Designing a helical minibinder against a bacterial DUF433 protein

A surface that mixes hydrophobic and charged side chains poses two chemical problems at once. A binder must cover the hydrophobic groups closely enough to exclude water, yet any charge it covers along the way needs a partner to replace the water it loses. The site considered here, on a bacterial DUF433 domain-containing protein, was such a surface, with methionines, leucines and aromatic rings lying among lysines, arginines and glutamates. Every structure and outcome below came from computational prediction, and no binding was measured.

The target sequence was: MNAEQTSIQQISTEYIAIDPDFCGGKPRIIGTIMPVATIAKMYLEMGESLEEIASEYNLSKAAVYAAMAYYYDHREEIDRHTAESAAFVEEMKRNSPPSPLESRLRAIRGE

The starting binder, 82 residues in three helices, was: DEEEEAFELKKKINLKFLKTQRKRLEAKASSSSSSSSSSSSSKKKAAIDLLKELYEKVEHEDDEEELDKAIFIGSELVDEFF

The predicted pose of the binder on its target:
Amino acid sequence: MNAEQTSIQQISTEYIAIDPDFCGGKPRIIGTIMPVATIAKMYLEMGESLEEIASEYNLSKAAVYAAMAYYYDHREEIDRHTAESAAFVEEMKRNSPPSPLESRLRAIRGE
Amino acid sequence: DEEEEAFELKKKINLKFLKTQRKRLEAKASSSSSSSSSSSSSKKKAAIDLLKELYEKVEHEDDEEELDKAIFIGSELVDEFF
């Protein structure tokens, strides 16, 4: 008669998806190309409010908040992938001839 | 199609990052309330100029590898001051 009232059902978020064939399987807001890691960067590194992010990119507040919840639940994994991408770019840069812009960075750093 | 959209989003976010960091450095340089050495002030001015050039490069860049290298330079530059 009341099985619905006697059981607790855990649900998954309907806002975050992983497609192994898109951007290496990065988590993203479903129905968009917006990665969870990008939401976290704008909020934590660039100082934007989540409400401003939602408005600017035409995302629901629920989706943006779900992206941050997902980020905090998977922070080590997401941050590790970001660090791996940065290490790959550094290796690419090291194997390339120095650009004028890189030379200016080195001058600023006293190298 | 989705890949092209993803690249344009990446470029947009990276341009905003460079602009934000340039404005942070400009605010620091113009306040001049710190009695830091004049060589520190010269480094900030050179960094502001480099961020402007990185912005222009990223804005017109169609190659993802070159965009990534430019942003890496910008990130290392920011780490020098923050």

In the starting model, binder helix 1 lay along a target patch that included Phe22, Ile33, Met42, Met46 and Tyr57. Helices 2 and 3 met a second patch, running from target Val89 to Arg109. Each mutant was built on, and compared with, the best design up to that point, called the incumbent. All substitutions were in the binder.

As for E5K, L9R, K16R and K69H together, the binder ended up with far worse predicted binding. Binder Glu5 had touched target Ile33, and Leu9 had rested on Ile33, Met34 and Tyr57. Binder Lys16 had formed salt bridges with target Glu48 and Glu56, while Lys69 had hydrogen-bonded to Ser96. The mutant had no reliable placement on the target, so its contacts could not be read and no single substitution could be blamed.

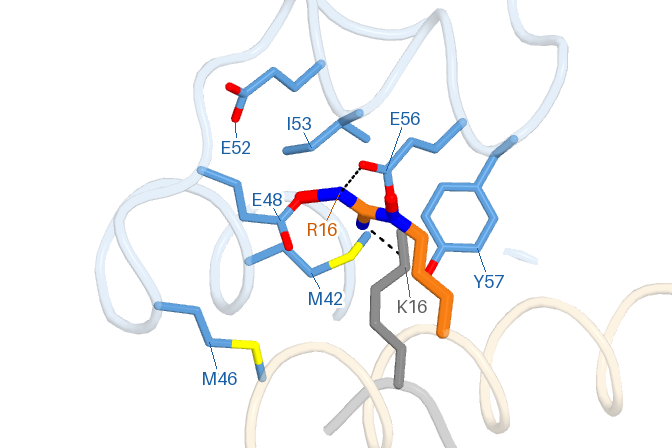
K16R near target Met46, Glu48, Glu56 and Tyr57, with the old side chain in gray, the new one in orange and target residues in blue. Only one of the repeated predictions is pictured each time, with dashes for its possible hydrogen bonds; the text goes by what most predictions agree on, which may be fewer bonds.

When L9E was made, the binder was predicted to bind far worse. Again the model could not settle on a complex. The binder's leucine had covered target Ile33, Met34 and Tyr57, none of which could neutralize a carboxylate. Burying a charge there was probably too costly, which may also have applied to the arginine tried before.

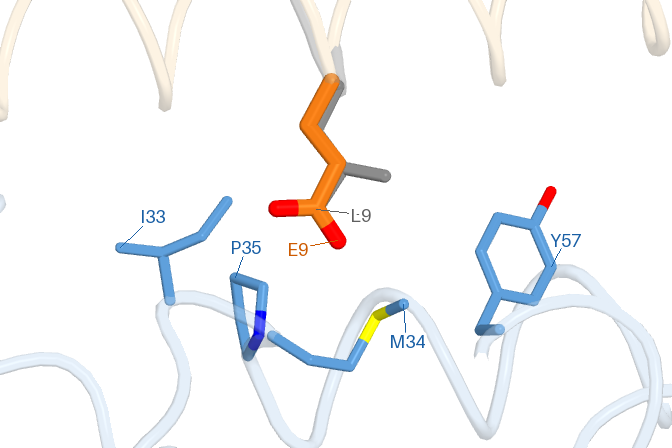
L9E laid onto the incumbent's pose, beside target Ile33, Met34, Pro35 and Tyr57.

Mutant I13L behaved in the model as a severely compromised binder. Binder Ile13 had fitted against target Thr38, Met42 and Tyr57, whereas the leucine version gave no trustworthy arrangement. The two residues are hydrophobic isomers that branch at different carbons, so the likely difficulty was shape.

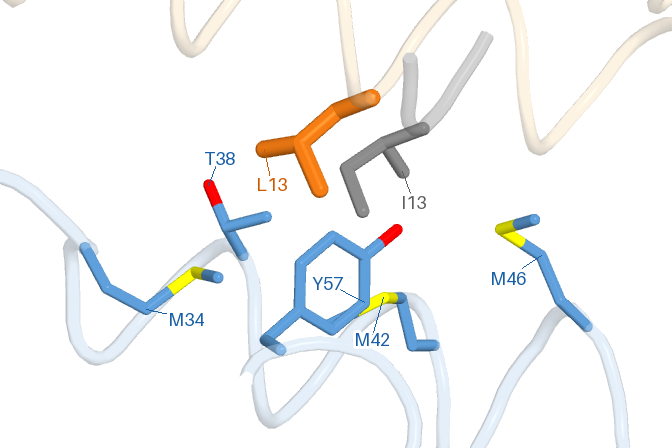
I13L among target Met34, Thr38, Met42, Met46 and Tyr57.

As for I13V, the binder ended up with better predicted binding and became the incumbent. The valine kept the contacts with target Thr38 and Met42 but no longer reached Tyr57. Valine, like isoleucine and unlike leucine, branches at the beta carbon. The series suggested a tight space that suited this branching and was more comfortable with one carbon fewer.

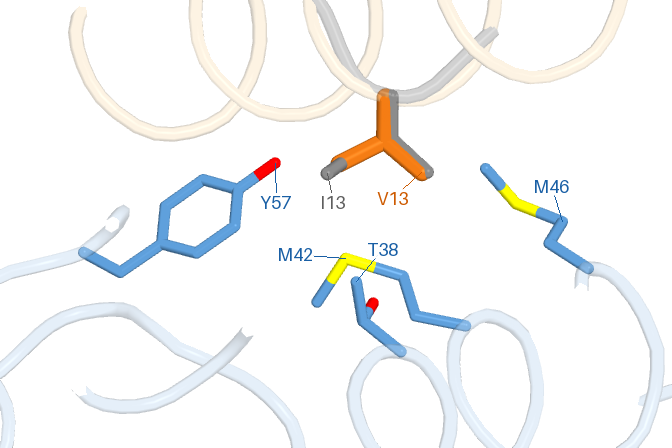
I13V with target Thr38, Met42, Met46 and Tyr57.

With E65L added, the binder was expected to bind better, and this substitution was also carried forward. Both the old glutamate and the new leucine lay against target Met92. The partner was unchanged, but methionine offers little to a carboxylate, and a hydrocarbon side chain presumably covered it at a lower cost in lost hydration.

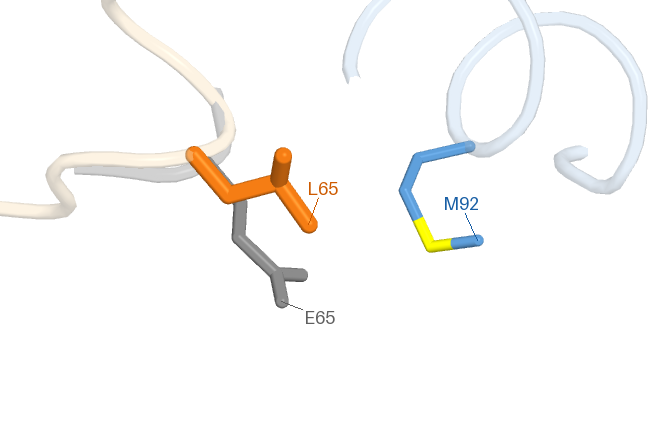
E65L beside target Met92.

The mutant combining A6L, K43V, L50V and E53Q behaved as a much poorer binder in the prediction. Binder Leu6 extended from target Phe22 to Cys23 and Pro35, but helix 2 lost much of its hold. Val43 only grazed target Ile108, and Val50 made no lasting contact where leucine had spanned Leu101, Arg104, Leu105 and Ile108. Gln53 touched target Leu101 and replaced a salt bridge to Arg104 with a hydrogen bond. Shortening position 50 was a plausible cause, though it was not tested alone.

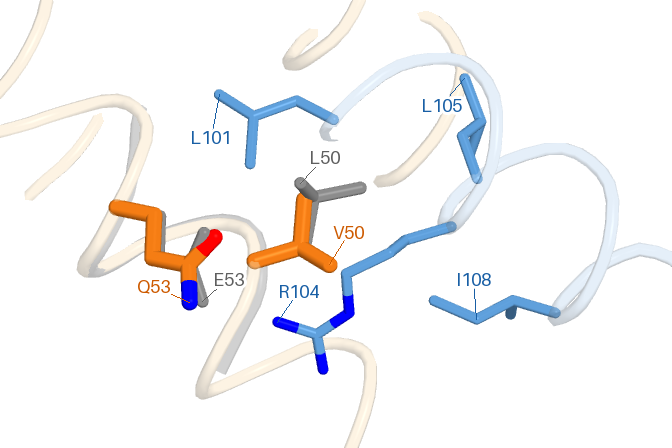
L50V and E53Q facing target Leu101, Arg104, Leu105 and Ile108.

As for A6I, the modelled binding ended up about the same, and the incumbent kept its alanine. The isoleucine reached beyond target Phe22 to Cys23 and Ile33, while binder Glu2 lost its salt bridge to target Arg28. The gain and loss may have cancelled, a reminder that extra contact need not improve a design.

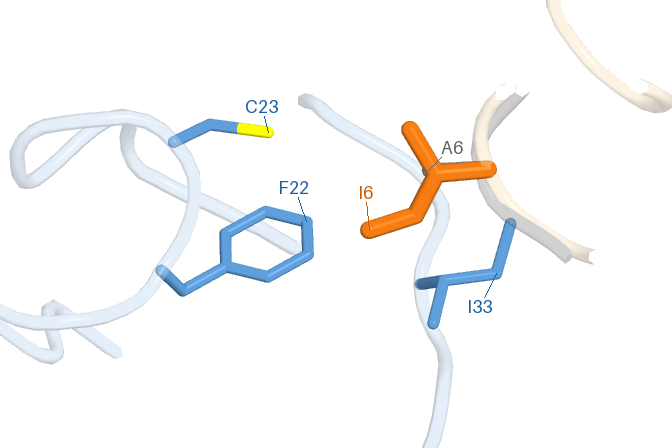
A6I next to target Phe22, Cys23 and Ile33.

When L77Q was made, predicted binding fell sharply. Binder Leu77 had lain across target Leu105 and Ile108, and glutamine retained only Leu105. Helix 3 also lost contacts elsewhere, including those of Phe72 with target Val89 and of Glu80 with target Arg109. A polar amide in this hydrophobic spot seemed to loosen the helix well beyond the substitution itself.

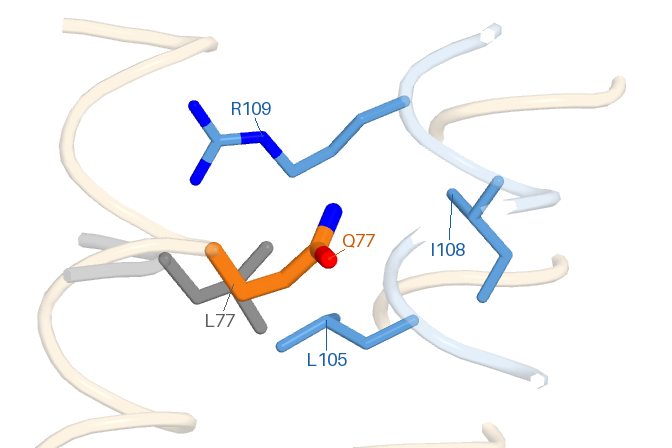
L77Q with target Leu105, Ile108 and Arg109.

Mutant F17D behaved as a weaker binder in the model. The aspartate still touched target Lys41 and Met46, as the phenylalanine had, and even formed a salt bridge with Lys41. Nearby, binder Val13 gained contact with the same residues, and Lys16 stopped packing against target Glu48. The ion pair apparently did not repay the loss of a broad ring against methionine and the hydrocarbon stem of lysine.

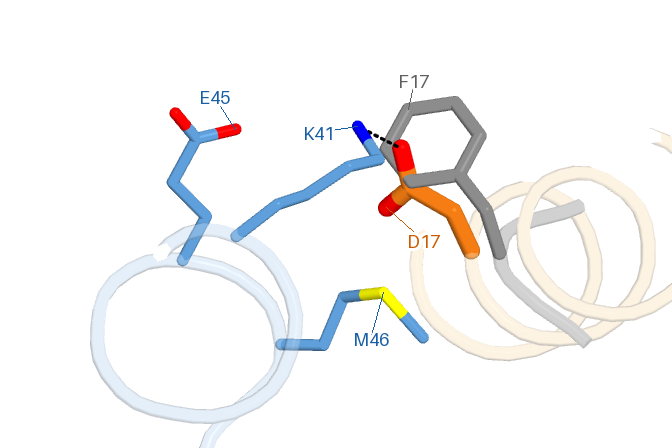
F17D near target Lys41, Glu45 and Met46.

As for E53W, the binder ended up far worse in predicted binding. Tryptophan lay against target Leu101 and Arg104, but the glutamate's salt bridge to Arg104 was gone, and binder Ile73 lost touch with target Glu102. The position probably needed a negative charge more than added bulk, consistent with the earlier mutant that carried glutamine there.

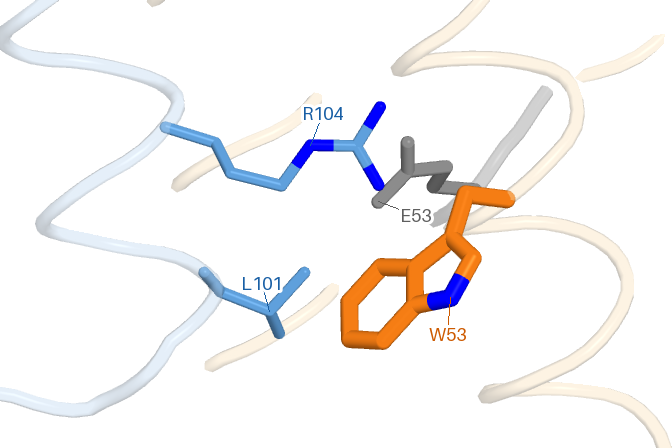
E53W beside target Leu101 and Arg104.

With E76Q, the binder was expected to bind about equally well, so the incumbent stood. Glutamine preserved the contact with target Leu105 but gave up the salt bridge to Arg109, and binder Leu54 lost contact with target Leu101. Salt bridges evidently differed in worth, and this one appeared dispensable.

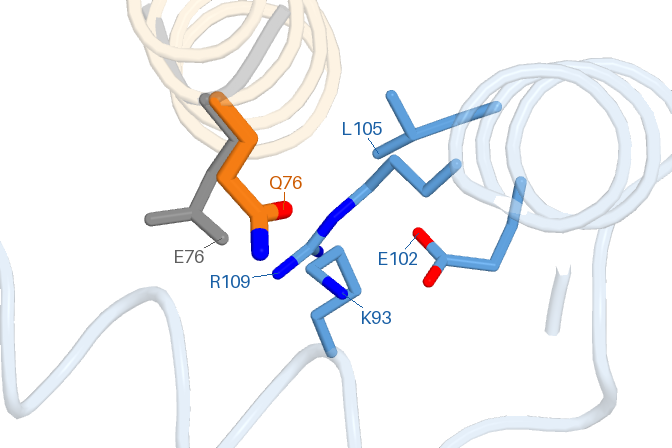
E76Q among target Lys93, Glu102, Leu105 and Arg109.

Mutant F72L behaved in the prediction as the incumbent's equal and was not retained. Leucine kept the ring's contacts with target Val89, Glu90 and Lys93 but fell short of Ala86, while binder Glu76 came close to the like-charged target Glu90. An aromatic ring seemed unnecessary on this partly charged surface.

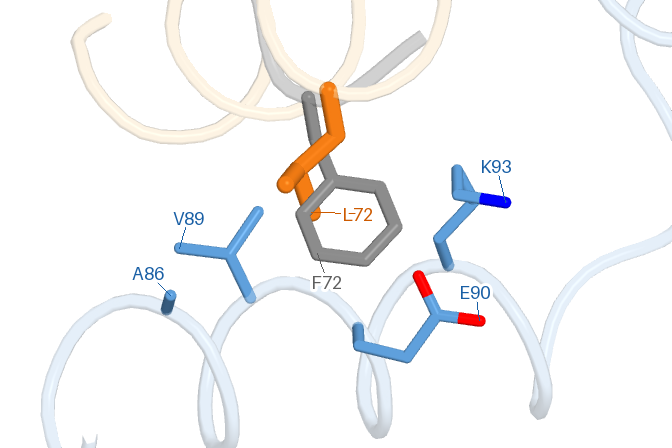
F72L with target Ala86, Val89, Glu90 and Lys93.

As for D49N, the binder ended up with much the same predicted binding, and the aspartate stayed. Either side chain only brushed target Arg104, so removing the charge probably had little interaction to disturb.

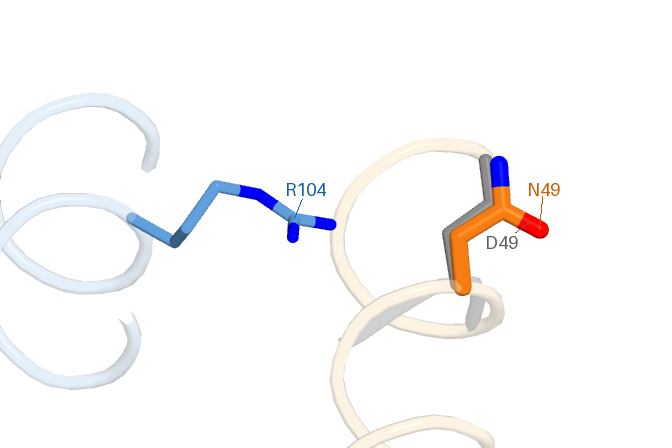
D49N near target Arg104.

When E2D, E53D, F72S and E80L were made together, the binder was predicted to bind better, and all four passed into the incumbent. Binder Asp2 gave up the salt bridge to target Arg28 and lay on Phe22 and Ile33, while Asp53 preserved the bridge to Arg104. Ser72 exchanged the ring's packing for hydrogen bonds to target Glu90 and Lys93. Leu80 still rested on target Arg109, without the former ion pair. There were apparent costs too, as binder Leu50 left target Ile108 and Glu76 approached target Glu90. A hydroxyl suits a pair of charged neighbours, but the gain could be credited only to the whole set.

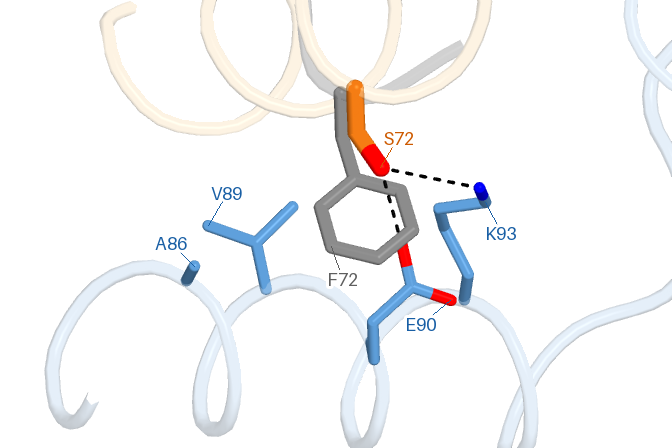
F72S facing target Ala86, Val89, Glu90 and Lys93.

The mutant carrying D2R, K12E, L65F and K69D behaved as a poorer binder in the model. Binder Arg2 sat near target Arg28, and Glu12 left Tyr57 to sit near Glu56, each meeting a charge of its own sign. Phe65 reached target Val89 as well as Met92. Asp69 formed a salt bridge with target Lys93, but binder Ser72 and Glu76 lost their bonds to that lysine. Repulsion and competition for Lys93 may both have contributed.

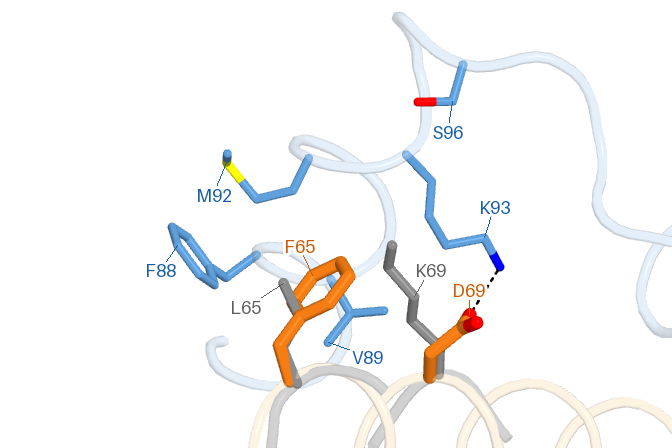
K69D and L65F with target Phe88, Val89, Met92, Lys93 and Ser96.

As for K12Y, L50Q, E76K and L80M together, predicted binding ended up far worse. No dependable complex emerged, leaving only the old contacts as a guide. Binder Lys12 had touched target Tyr57, and Leu80 had touched Arg109. Gln50 put an amide where leucine had covered target Leu101 and Leu105, and Lys76 reversed a charge that had paired with target Lys93 and Arg109. Either of these last two changes could have been damaging, but neither was isolated.

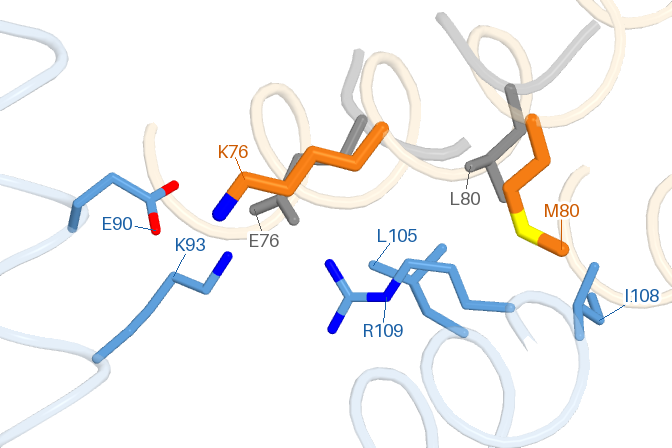
E76K and L80M laid onto the incumbent's pose, near target Glu90, Lys93, Leu105, Ile108 and Arg109.

When K69I was made, the binder was expected to bind about as well as before, and the lysine was kept. Isoleucine stayed against target Lys93 but lost Met92, while binder Val13 picked up target Met46. The positive charge at position 69 appeared to contribute little.

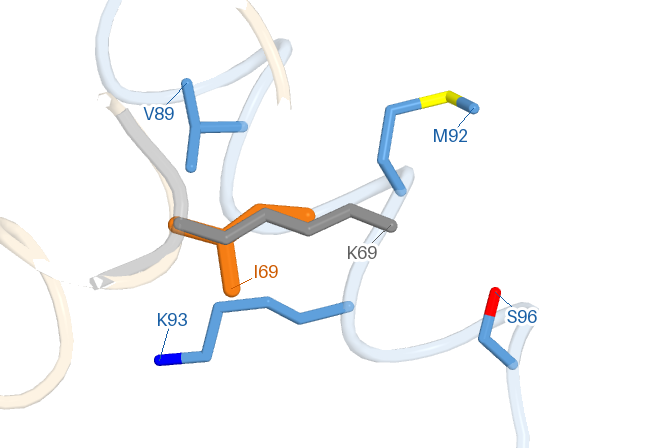
K69I among target Val89, Met92, Lys93 and Ser96.

The best design overall carried E2D, I13V, E53D, E65L, F72S and E80L. It was predicted to bind far better than the starting binder, with a confidently modelled interface.

Its sequence was: DDEEEAFELKKKVNLKFLKTQRKRLEAKASSSSSSSSSSSSSKKKAAIDLLKDLYEKVEHEDDELELDKAISIGSELVDLFF

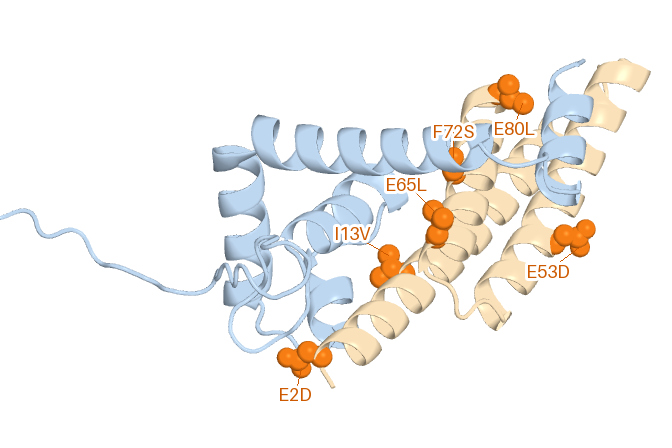
The whole final complex, with the target in pale blue, the binder in pale orange and the side chains that differ from the start as orange spheres.

On helix 1, the predictions favored hydrophobic side chains of the right shape: leucine at binder position 9 against target Ile33, Met34 and Tyr57, a small beta-branched valine at 13 against Thr38 and Met42, and phenylalanine at 17 over Lys41 and Met46. On the second patch they favored leucine at binder position 65 against target Met92, at 77 against Leu105 and Ile108 and, less certainly, at 50 against Leu101 and Leu105.

Among polar contacts, the predictions favored an acidic residue at binder position 53 for target Arg104. Binder Lys16, paired with target Glu48 and Glu56, and Ser72, bonded to Glu90 and Lys93, belonged to the best design but were never tested alone. Positions 6, 49, 69, 72 and 76 tolerated the single substitutions tried. The changes to avoid, by these predictions, were charged or polar groups at 9, 17 and 77, leucine at 13, a bulky neutral residue at 53 and, probably, charges placed beside target charges of the same sign.